Nanobody design against D-dopachrome decarboxylase

The target is D-dopachrome decarboxylase from Pectinidae: MPFIMCYTNLTKDKLPDEFAKWISELVSEVLTKPMEKITTTVSTDIDMMRMGSSGPTMMVQIHSIGVFDAERNPGYTEKFIKAIHEKLEVPPNRVVLQYLPVDKVMVGNVP

The starting nanobody, numbered sequentially like the target, is: QVQLVESGGGLVQAGGSLRLSCAASGFTFSKYGMHWYRQAPGKEREWVAAISSSGRFTHYADSVKGRFTISRDNAKNTVYLQMNSLKPEDTAVYYCNVGDFYSAVTGDDYWGQGTQVTVSA

Computed backbone of the complex, before any changes:
């Protein structure tokens, strides 16, 4: 059950149409999780700083069950940064992934 | 009802090859990523490989990178594991699994019966 929180200082009009769908599909493919299990929030126009700069930045927090560890995470990061840079032209060093493992008993939803 | 049926295991000499298959039914196969796991006697089940629903992305455990290839045929509802350059350490029961698919009754993951792979020195 992935939960995706995207935070960016880009304005909404700078994002492609249906960006929440696009990022959900990307996470679904990279993490091998079904689209129907994904919940996504996109927050734009956020005051952000990274490496001493307020330039274009995107932070993506991904909560998910059973997919995050030291062996697999670097491969995810490579794929996410490449795809997001190509889609939004945010510099690769200003795309930030945060992986947040979740125990399935901590997720409340209809089965 | 979700069913996963692994096949293609057997006895093979070190350096040999095997191709495993997993026939899936009871869900919309093309919407789900698929995984291979393996379990050697006395050890916990370990993750081996994953493939995204479209096949666009694949992932491998370090121990099998460059030797194993995961693939899928969405028209046949089947996922494959091509295993080359096999080593005795690859000896295990191999299972396929569909990620994030749970029994509504038990809450447990769905697993098949597995297929035995034995690699002789």
């Amino acid at each position: 059950m992935p939960f995706i929180m995207c935070y960016t200082n880009l304005t909404k009009d700078k994002l492609p149409d249906e960006f929440a769908k696009w990022i959900s599909e990307l996470v679904s493919e990279v993490l091998t999780k079904p689209m129907e299990k994904i919940t996504t929030t996109v927050s734009t126009d956020i005051d952000m700083m990274r490496m001493g700069s307020s330039g274009p930045t995107m932070m993506v927090q991904i909560h998910s069950i059973g997919v995050f560890d030291a062996e697999r995470n670097p491969g995810y990061t490579e794929k996410f940064i490449k795809a997001i840079h190509e889609k939004l032209e945010v510099p690769p060093n200003r795309v930030v992934l945060q992986y947040l493992p979740v125990d399935k008993v901590m997720v409340g939803n209809v089965p | 009802q979700v069913q996963l049926v692994e096949s293609g295991g057997g006895l093979v000499q070190a350096g040999g090859s095997l191709r495993l298959s997993c026939a899936a039914s009871g869900f919309t196969f093309s919407k789900y990523g698929m995984h291979w796991y393996r379990q050697a006697p006395g050890k916990e089940r370990e993750w081996v490989a994953a493939i995204s629903s479209s096949g666009r992305f694949t992932h491998y455990a370090d121990s099998v990178k460059g030797r194993f290839t995961i693939s899928r045929d969405n028209a046949k509802n089947t996922v494959y594991l091509q295993m080359n350059s096999l080593k005795p350490e690859d000896t295990a029961v191999y299972y396929c699994n569909v990620g994030d698919f749970y029994s509504a009754v038990t809450g447990d993951d769905y697993w098949g019966q597995g297929t035995q792979v034995t690699v002789s020195a």

All structures here are modeled, and the effects on binding are estimates that no experiment has tested.

Relative to the starting design, which is the initial reference, T58I in CDR2 makes the nanobody a poorer predicted binder. The replacement trades a hydroxyl for more hydrocarbon, but neither design has a reliable position on the target, so contacts cannot explain the decline. T58 stays.

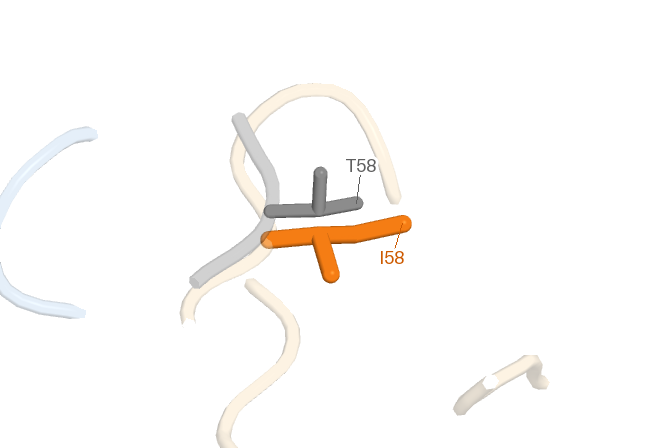
T58I, with the old side chain in gray and the new in orange; target residues, blue in these close-ups, are too distant to appear here. The close-ups each come from a single predicted structure, whose polar contacts are dashed; the text counts only contacts that most of the models share.

The next candidate, Y102F in CDR3, is predicted to bind about as strongly as the reference. It keeps the aromatic ring and removes only the hydroxyl. The binding geometry remains uncertain, and the replacement is not carried forward.

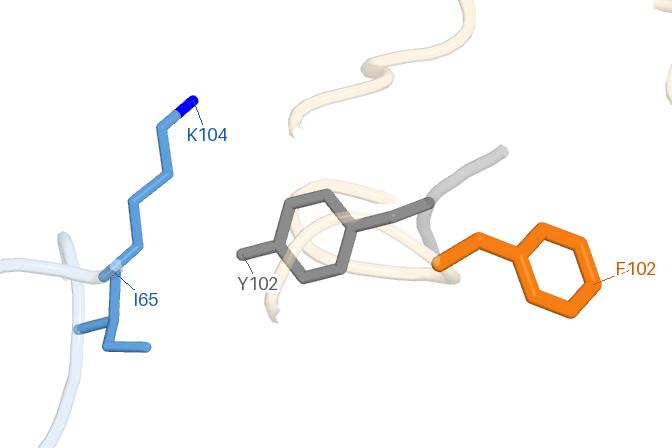
Y102F, shown with target I65 and K104.

When F57N in CDR2 is combined with Y102F, predicted binding worsens. There is again no dependable model of the complex. Since Y102F alone makes little difference, suspicion falls on the exchange of the ring at 57 for a small polar amide. Neither replacement is kept.

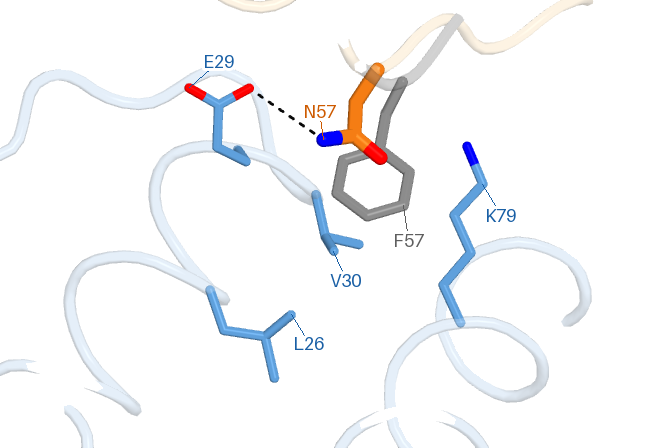
F57N, shown with target L26, E29, V30 and K79.

For F57Q, the computed call is worse. Glutamine reaches farther than asparagine but is similarly polar. Although this candidate also lacks a settled position, the two results suggest that an amide is a poor substitute for the phenyl ring. F57 stays.

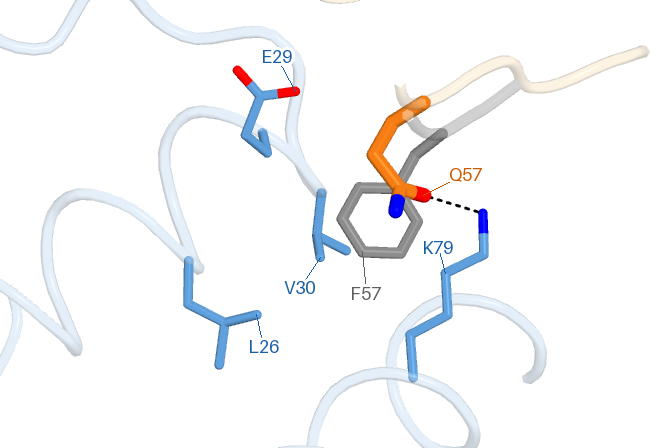
F57Q, shown with target L26, E29, V30 and K79.

Predicted affinity with F101L and A104G, both in CDR3, shows a large improvement over the reference. The nanobody now takes up a well-defined position, in which L101 grazes target K37 and G104 lies lightly against target K37, N109, V110 and P111. Such faint contacts hardly explain the gain. Both replacements reduce bulk, and glycine allows more backbone conformations, so the loop may fit more easily, but their contributions cannot be separated. This candidate becomes the reference.

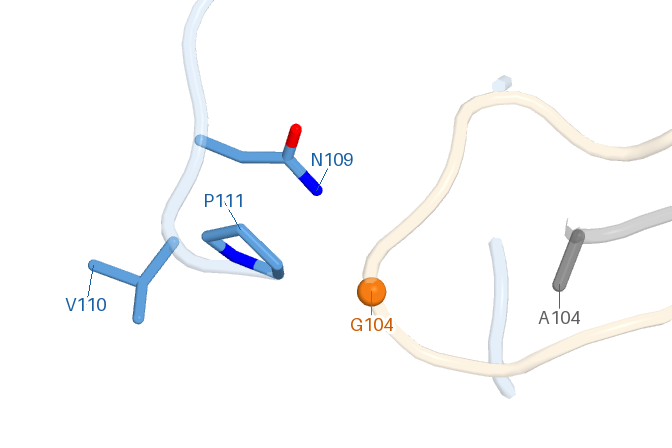
A104G, with the old binder laid onto the new pose, beside target N109, V110 and P111.

Relative to that reference, S53E in CDR2 makes the nanobody a better predicted binder. S53 hydrogen-bonds to target E29, whereas the longer E53 hydrogen-bonds to target S28 and rests against E29. This brings two negative charges close together, a cost that the new bond and packing apparently outweigh. E53 joins the reference.

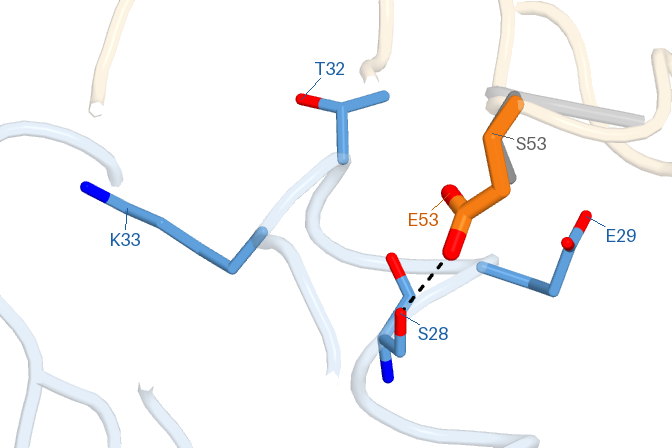
S53E, shown with target S28, E29, T32 and K33.

The candidate carrying A50L and S54Y in CDR2 is expected to bind far less strongly than the reference. Beforehand, A50 just reaches target T32, and S54 hydrogen-bonds to target E29 through both backbone and side chain. Afterward, the nanobody can no longer be placed reliably. Both new residues are much larger and could crowd the interface, and tyrosine cannot put its hydroxyl where serine does. Either may be responsible, and both are dropped.

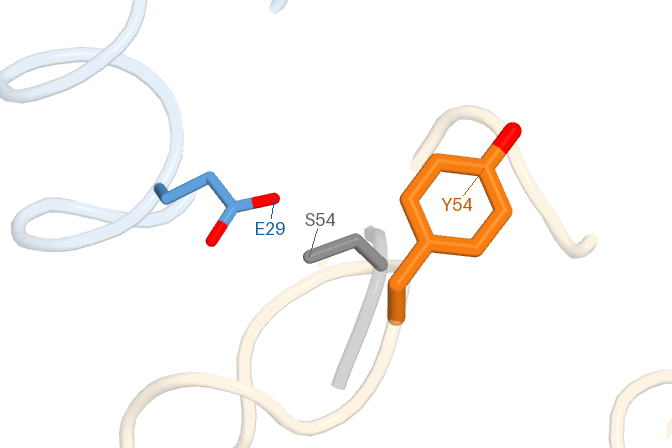
S54Y, shown with target E29.

With F57Y, predicted binding holds about level. Tyrosine lies against target L26, E29, V30 and K79, just as phenylalanine does. This patch offers two aliphatic residues and the hydrocarbon stems of two charged ones, which plausibly suits either ring and fits the earlier results with amides. The hydroxyl adds no evident benefit, so the reference keeps F57.

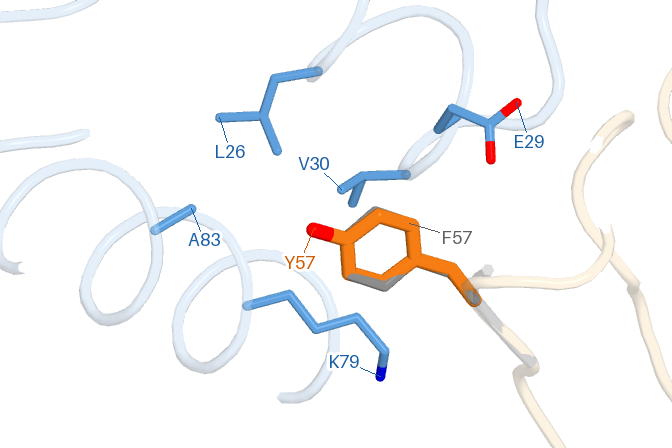
F57Y, shown with target L26, E29, V30, K79 and A83.

For G107L in CDR3, the computed call is worse. Leucine turns a glancing contact with target K37 into real packing, and binder Y102 also settles against that lysine. However, binder S103 loses its backbone hydrogen bond to K37, and binder T106 no longer rests on target K104. The added bulk seems to rearrange the loop at a net cost, and G107 stays.

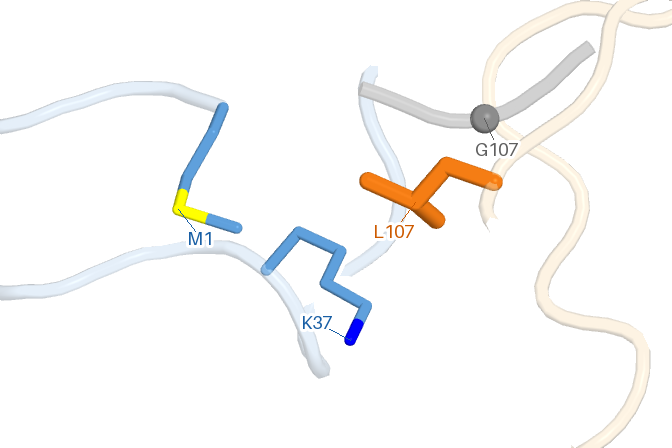
G107L, shown with target M1 and K37.

Predicted affinity with G33I in CDR1 shows a steep decline from the reference. The glycine makes only slight contact with target T32, and the isoleucine candidate has no trustworthy placement. A light contact need not mean spare room: the absence of a side chain may be what lets the target approach. The replacement is discarded.

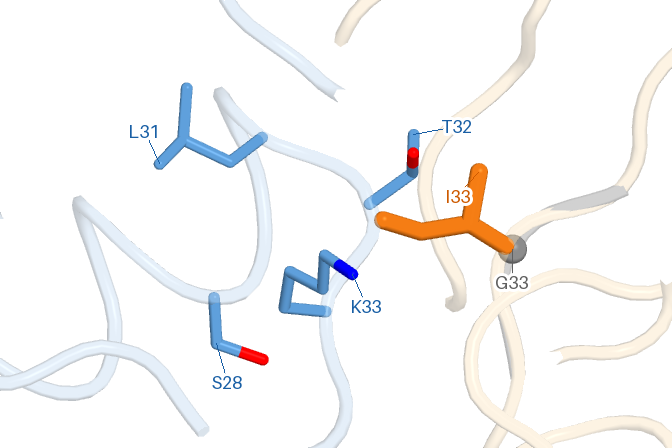
G33I, with the variant laid onto the earlier design's pose, beside target S28, L31, T32 and K33.

Relative to the reference, H35M in CDR1 makes the nanobody a far poorer predicted binder. H35 hydrogen-bonds to target T32, and with methionine the binding geometry becomes uncertain. Methionine's flexible, largely nonpolar side chain cannot stand in for the ring nitrogens of histidine, so loss of that bond is a likely cause. H35 is retained.

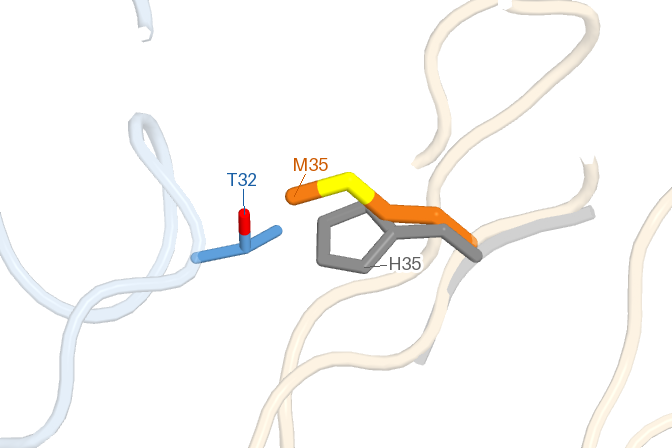
H35M, shown with target T32.

The Y32R candidate, altered in CDR1, is predicted to bind less strongly than the reference. Binder Y32 lies against target P34 and hydrogen-bonds to target E36. Arginine keeps the P34 contact and forms a salt bridge with E36, so the contacts alone do not explain the loss. Aromatic rings often pair well with proline, and an exposed salt bridge may gain little over interactions with water. Y32 stays.

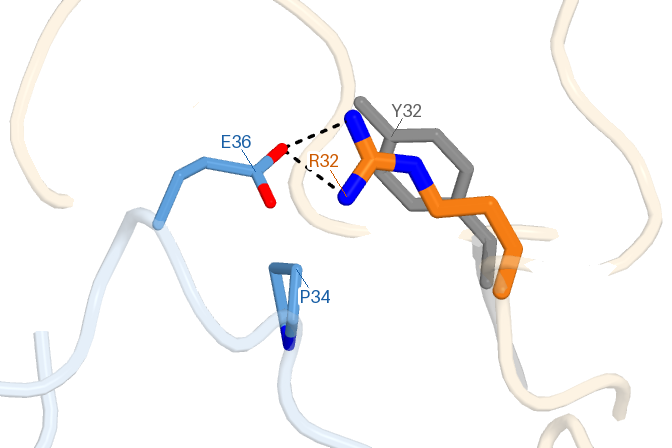
Y32R, shown with target P34 and E36.

When H35G and S54T are made together, predicted binding worsens greatly. Glycine removes the side chain that bonds to target T32, while threonine adds a methyl group at a position that bonds to target E29. No clear arrangement of the complex remains. The H35M result suggests that losing histidine could be enough, but the share due to S54T is unknown. Neither is kept.

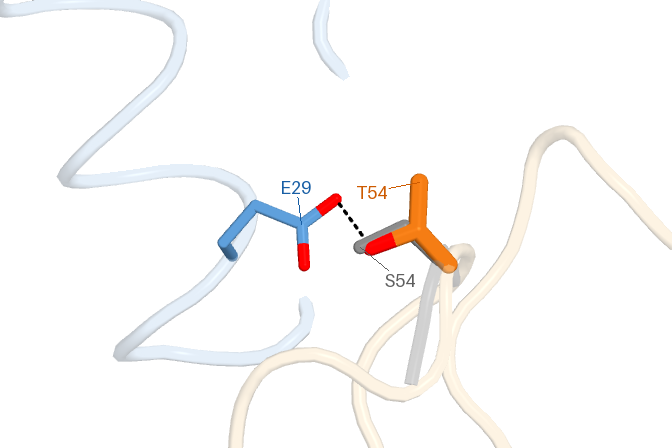
S54T, shown with target E29.

For S52G with G55H, both in CDR2, the computed call is far worse. S52 sits against target E29 and hydrogen-bonds to it, whereas G52 only brushes target E29 and T32. H55 makes the same marginal contact with E29 as the glycine it replaces, and binder S103 loses its backbone bond to target K37. The missing serine hydroxyl is a plausible cause, though replacing G55 could also strain the loop. The reference is unchanged.

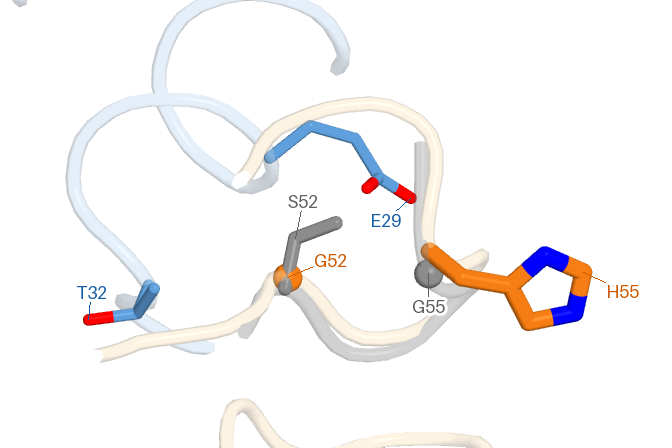
S52G and G55H, shown with target E29 and T32.

Predicted affinity with F57S shows a large decline from the reference. Serine is too small and polar to cover target L26, E29, V30 and K79 as the ring does, and the nanobody loses its defined position. Taken with the asparagine, glutamine and tyrosine candidates, this points to a need for a broad hydrophobic face at 57. F57 stays.

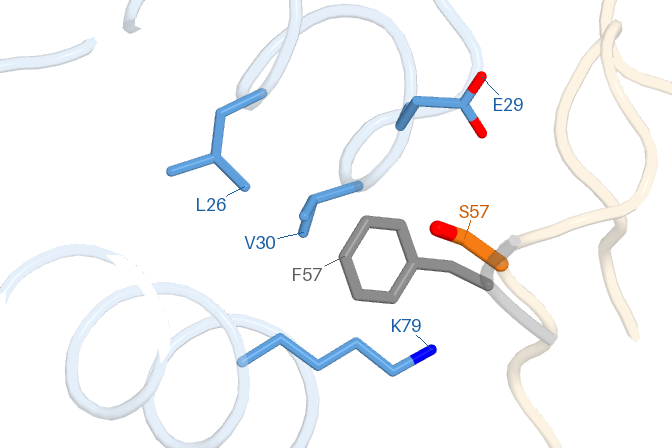
F57S, shown with target L26, E29, V30 and K79.

Relative to the reference, F57Y with T106S makes the nanobody a roughly equivalent predicted binder. Y57 again preserves the ring's contacts. In CDR3, T106 rests against target I65 and K104, while S106 instead makes a backbone hydrogen bond to K104, and binder S103 loses its backbone bond to target K37. These changes may offset one another. The pair is not adopted.

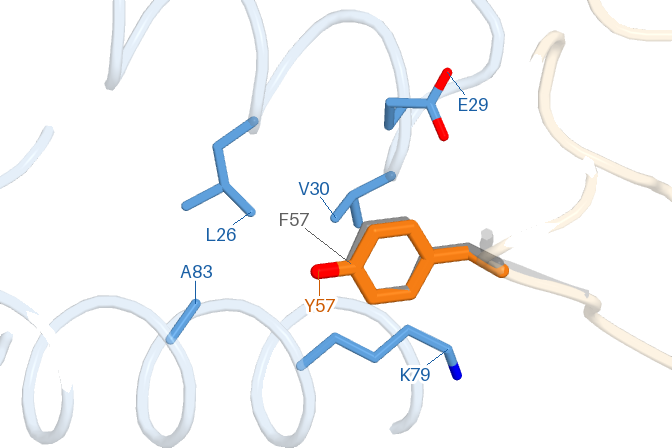
F57Y, shown with target L26, E29, V30, K79 and A83.

The S54N candidate is expected to bind far less strongly than the reference. Asparagine still hydrogen-bonds to target E29, but the backbone bond from position 54 and the bond from binder S52 both disappear. Binder R56 gains a salt bridge with E29, and binder E53 no longer holds its charge close to it, yet these changes do not compensate. The inference is that E29 needs a precise arrangement of small donors, which a larger residue disturbs. S54 stays.

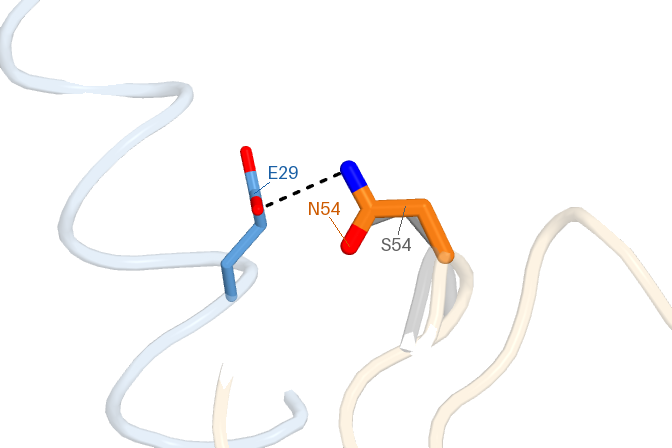
S54N, shown with target E29.

With Y102G in CDR3, predicted binding improves greatly. Y102 has no consistent contact with the target, whereas G102 hydrogen-bonds through its backbone to target K37, and binder S103 gives up its own bond to that residue. Farther along the loop, V105 gains a backbone-to-backbone bond with target M1, and the backbones of V105 and T106 both bond to target N109. Glycine probably lets CDR3 settle closer, which the still bulky phenylalanine of Y102F would not. This candidate becomes the reference.

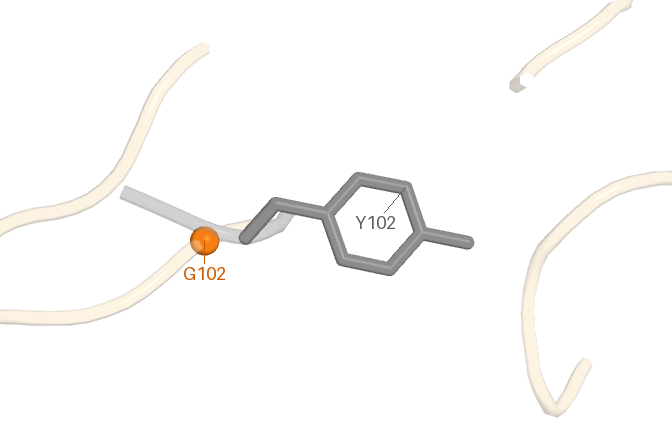
Y102G, with no target residue near enough to be drawn.

For H59M in CDR2 with G104D in CDR3, the computed call is worse. H59 hydrogen-bonds to the backbone of target V30 and lies against target Y76 and K79. Methionine loses that bond and rests on target R72, G75 and Y76, while binder W47 gains contact with target E71. G104 has a backbone bond to target K37, but D104 only skims target P111, and binder T106 loses its bonds to target N109. Packing appears not to repay the lost hydrogen bonds, although neither replacement can be blamed alone. Both are dropped.

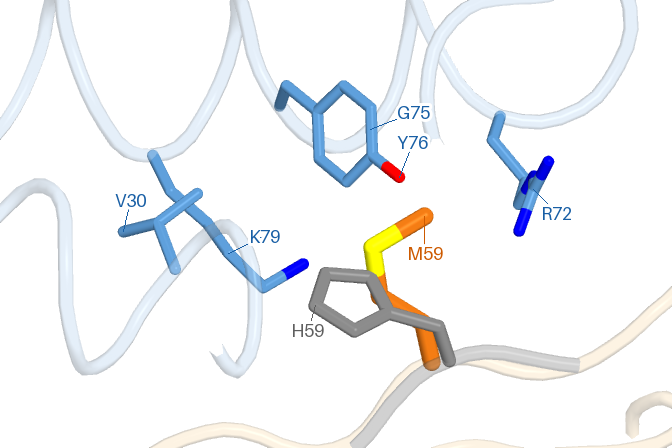
H59M, shown with target V30, R72, G75, Y76 and K79.

The best design overall carries S53E, F101L, Y102G and A104G. Its interface is modeled with confidence, and it is predicted to bind far better than the starting nanobody. Its sequence is: QVQLVESGGGLVQAGGSLRLSCAASGFTFSKYGMHWYRQAPGKEREWVAAISESGRFTHYADSVKGRFTISRDNAKNTVYLQMNSLKPEDTAVYYCNVGDLGSGVTGDDYWGQGTQVTVSA

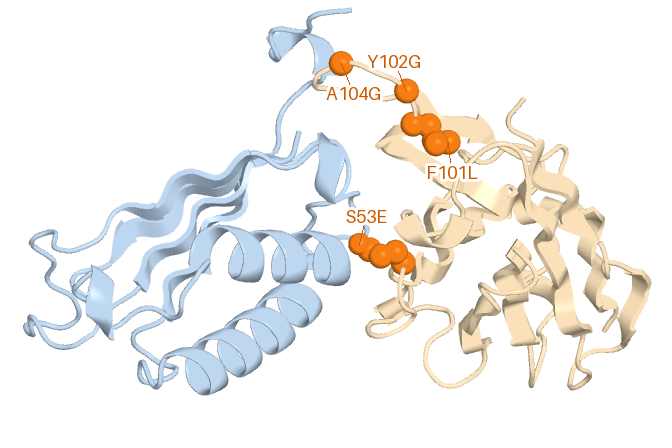
The whole final complex, with the target in pale blue, the binder in pale orange and the side chains that differ from the start as orange spheres.

Around target L26 to E36, the predictions favor closely fitted hydrogen bonds alongside aromatic packing. Binder positions 52 and 54 work best as serines bonding to target E29, with glutamate at 53 reaching target S28. Position 57 calls for phenylalanine or tyrosine over target L26, E29, V30 and K79. Histidine suits position 35, where it bonds to target T32, and tyrosine suits position 32, against target P34 and E36. Binder H59, bonded to the backbone of target V30, also looks worth keeping, although it is replaced only as part of a pair.

In CDR3, the predictions favor little bulk, with glycines at 102 and 107 and the pairing of L101 with G104. This appears to let the loop's backbone bond to target M1, K37, K104 and N109, while binder V105 nestles against target M1, F3, V107 and N109. Binder D100 and D108 form modeled salt bridges with target K33 and K104, respectively, and framework W47 and D62 meet target R72 and E71, though no replacement tests these four positions or V105.

The predictions argue against bulky side chains at binder positions 33, 102 and 107, small or amide-bearing polar residues at 57, and enlargement of S54. They also give no reason to trade a well-placed ring or hydrogen-bond network for a new salt bridge or extra packing.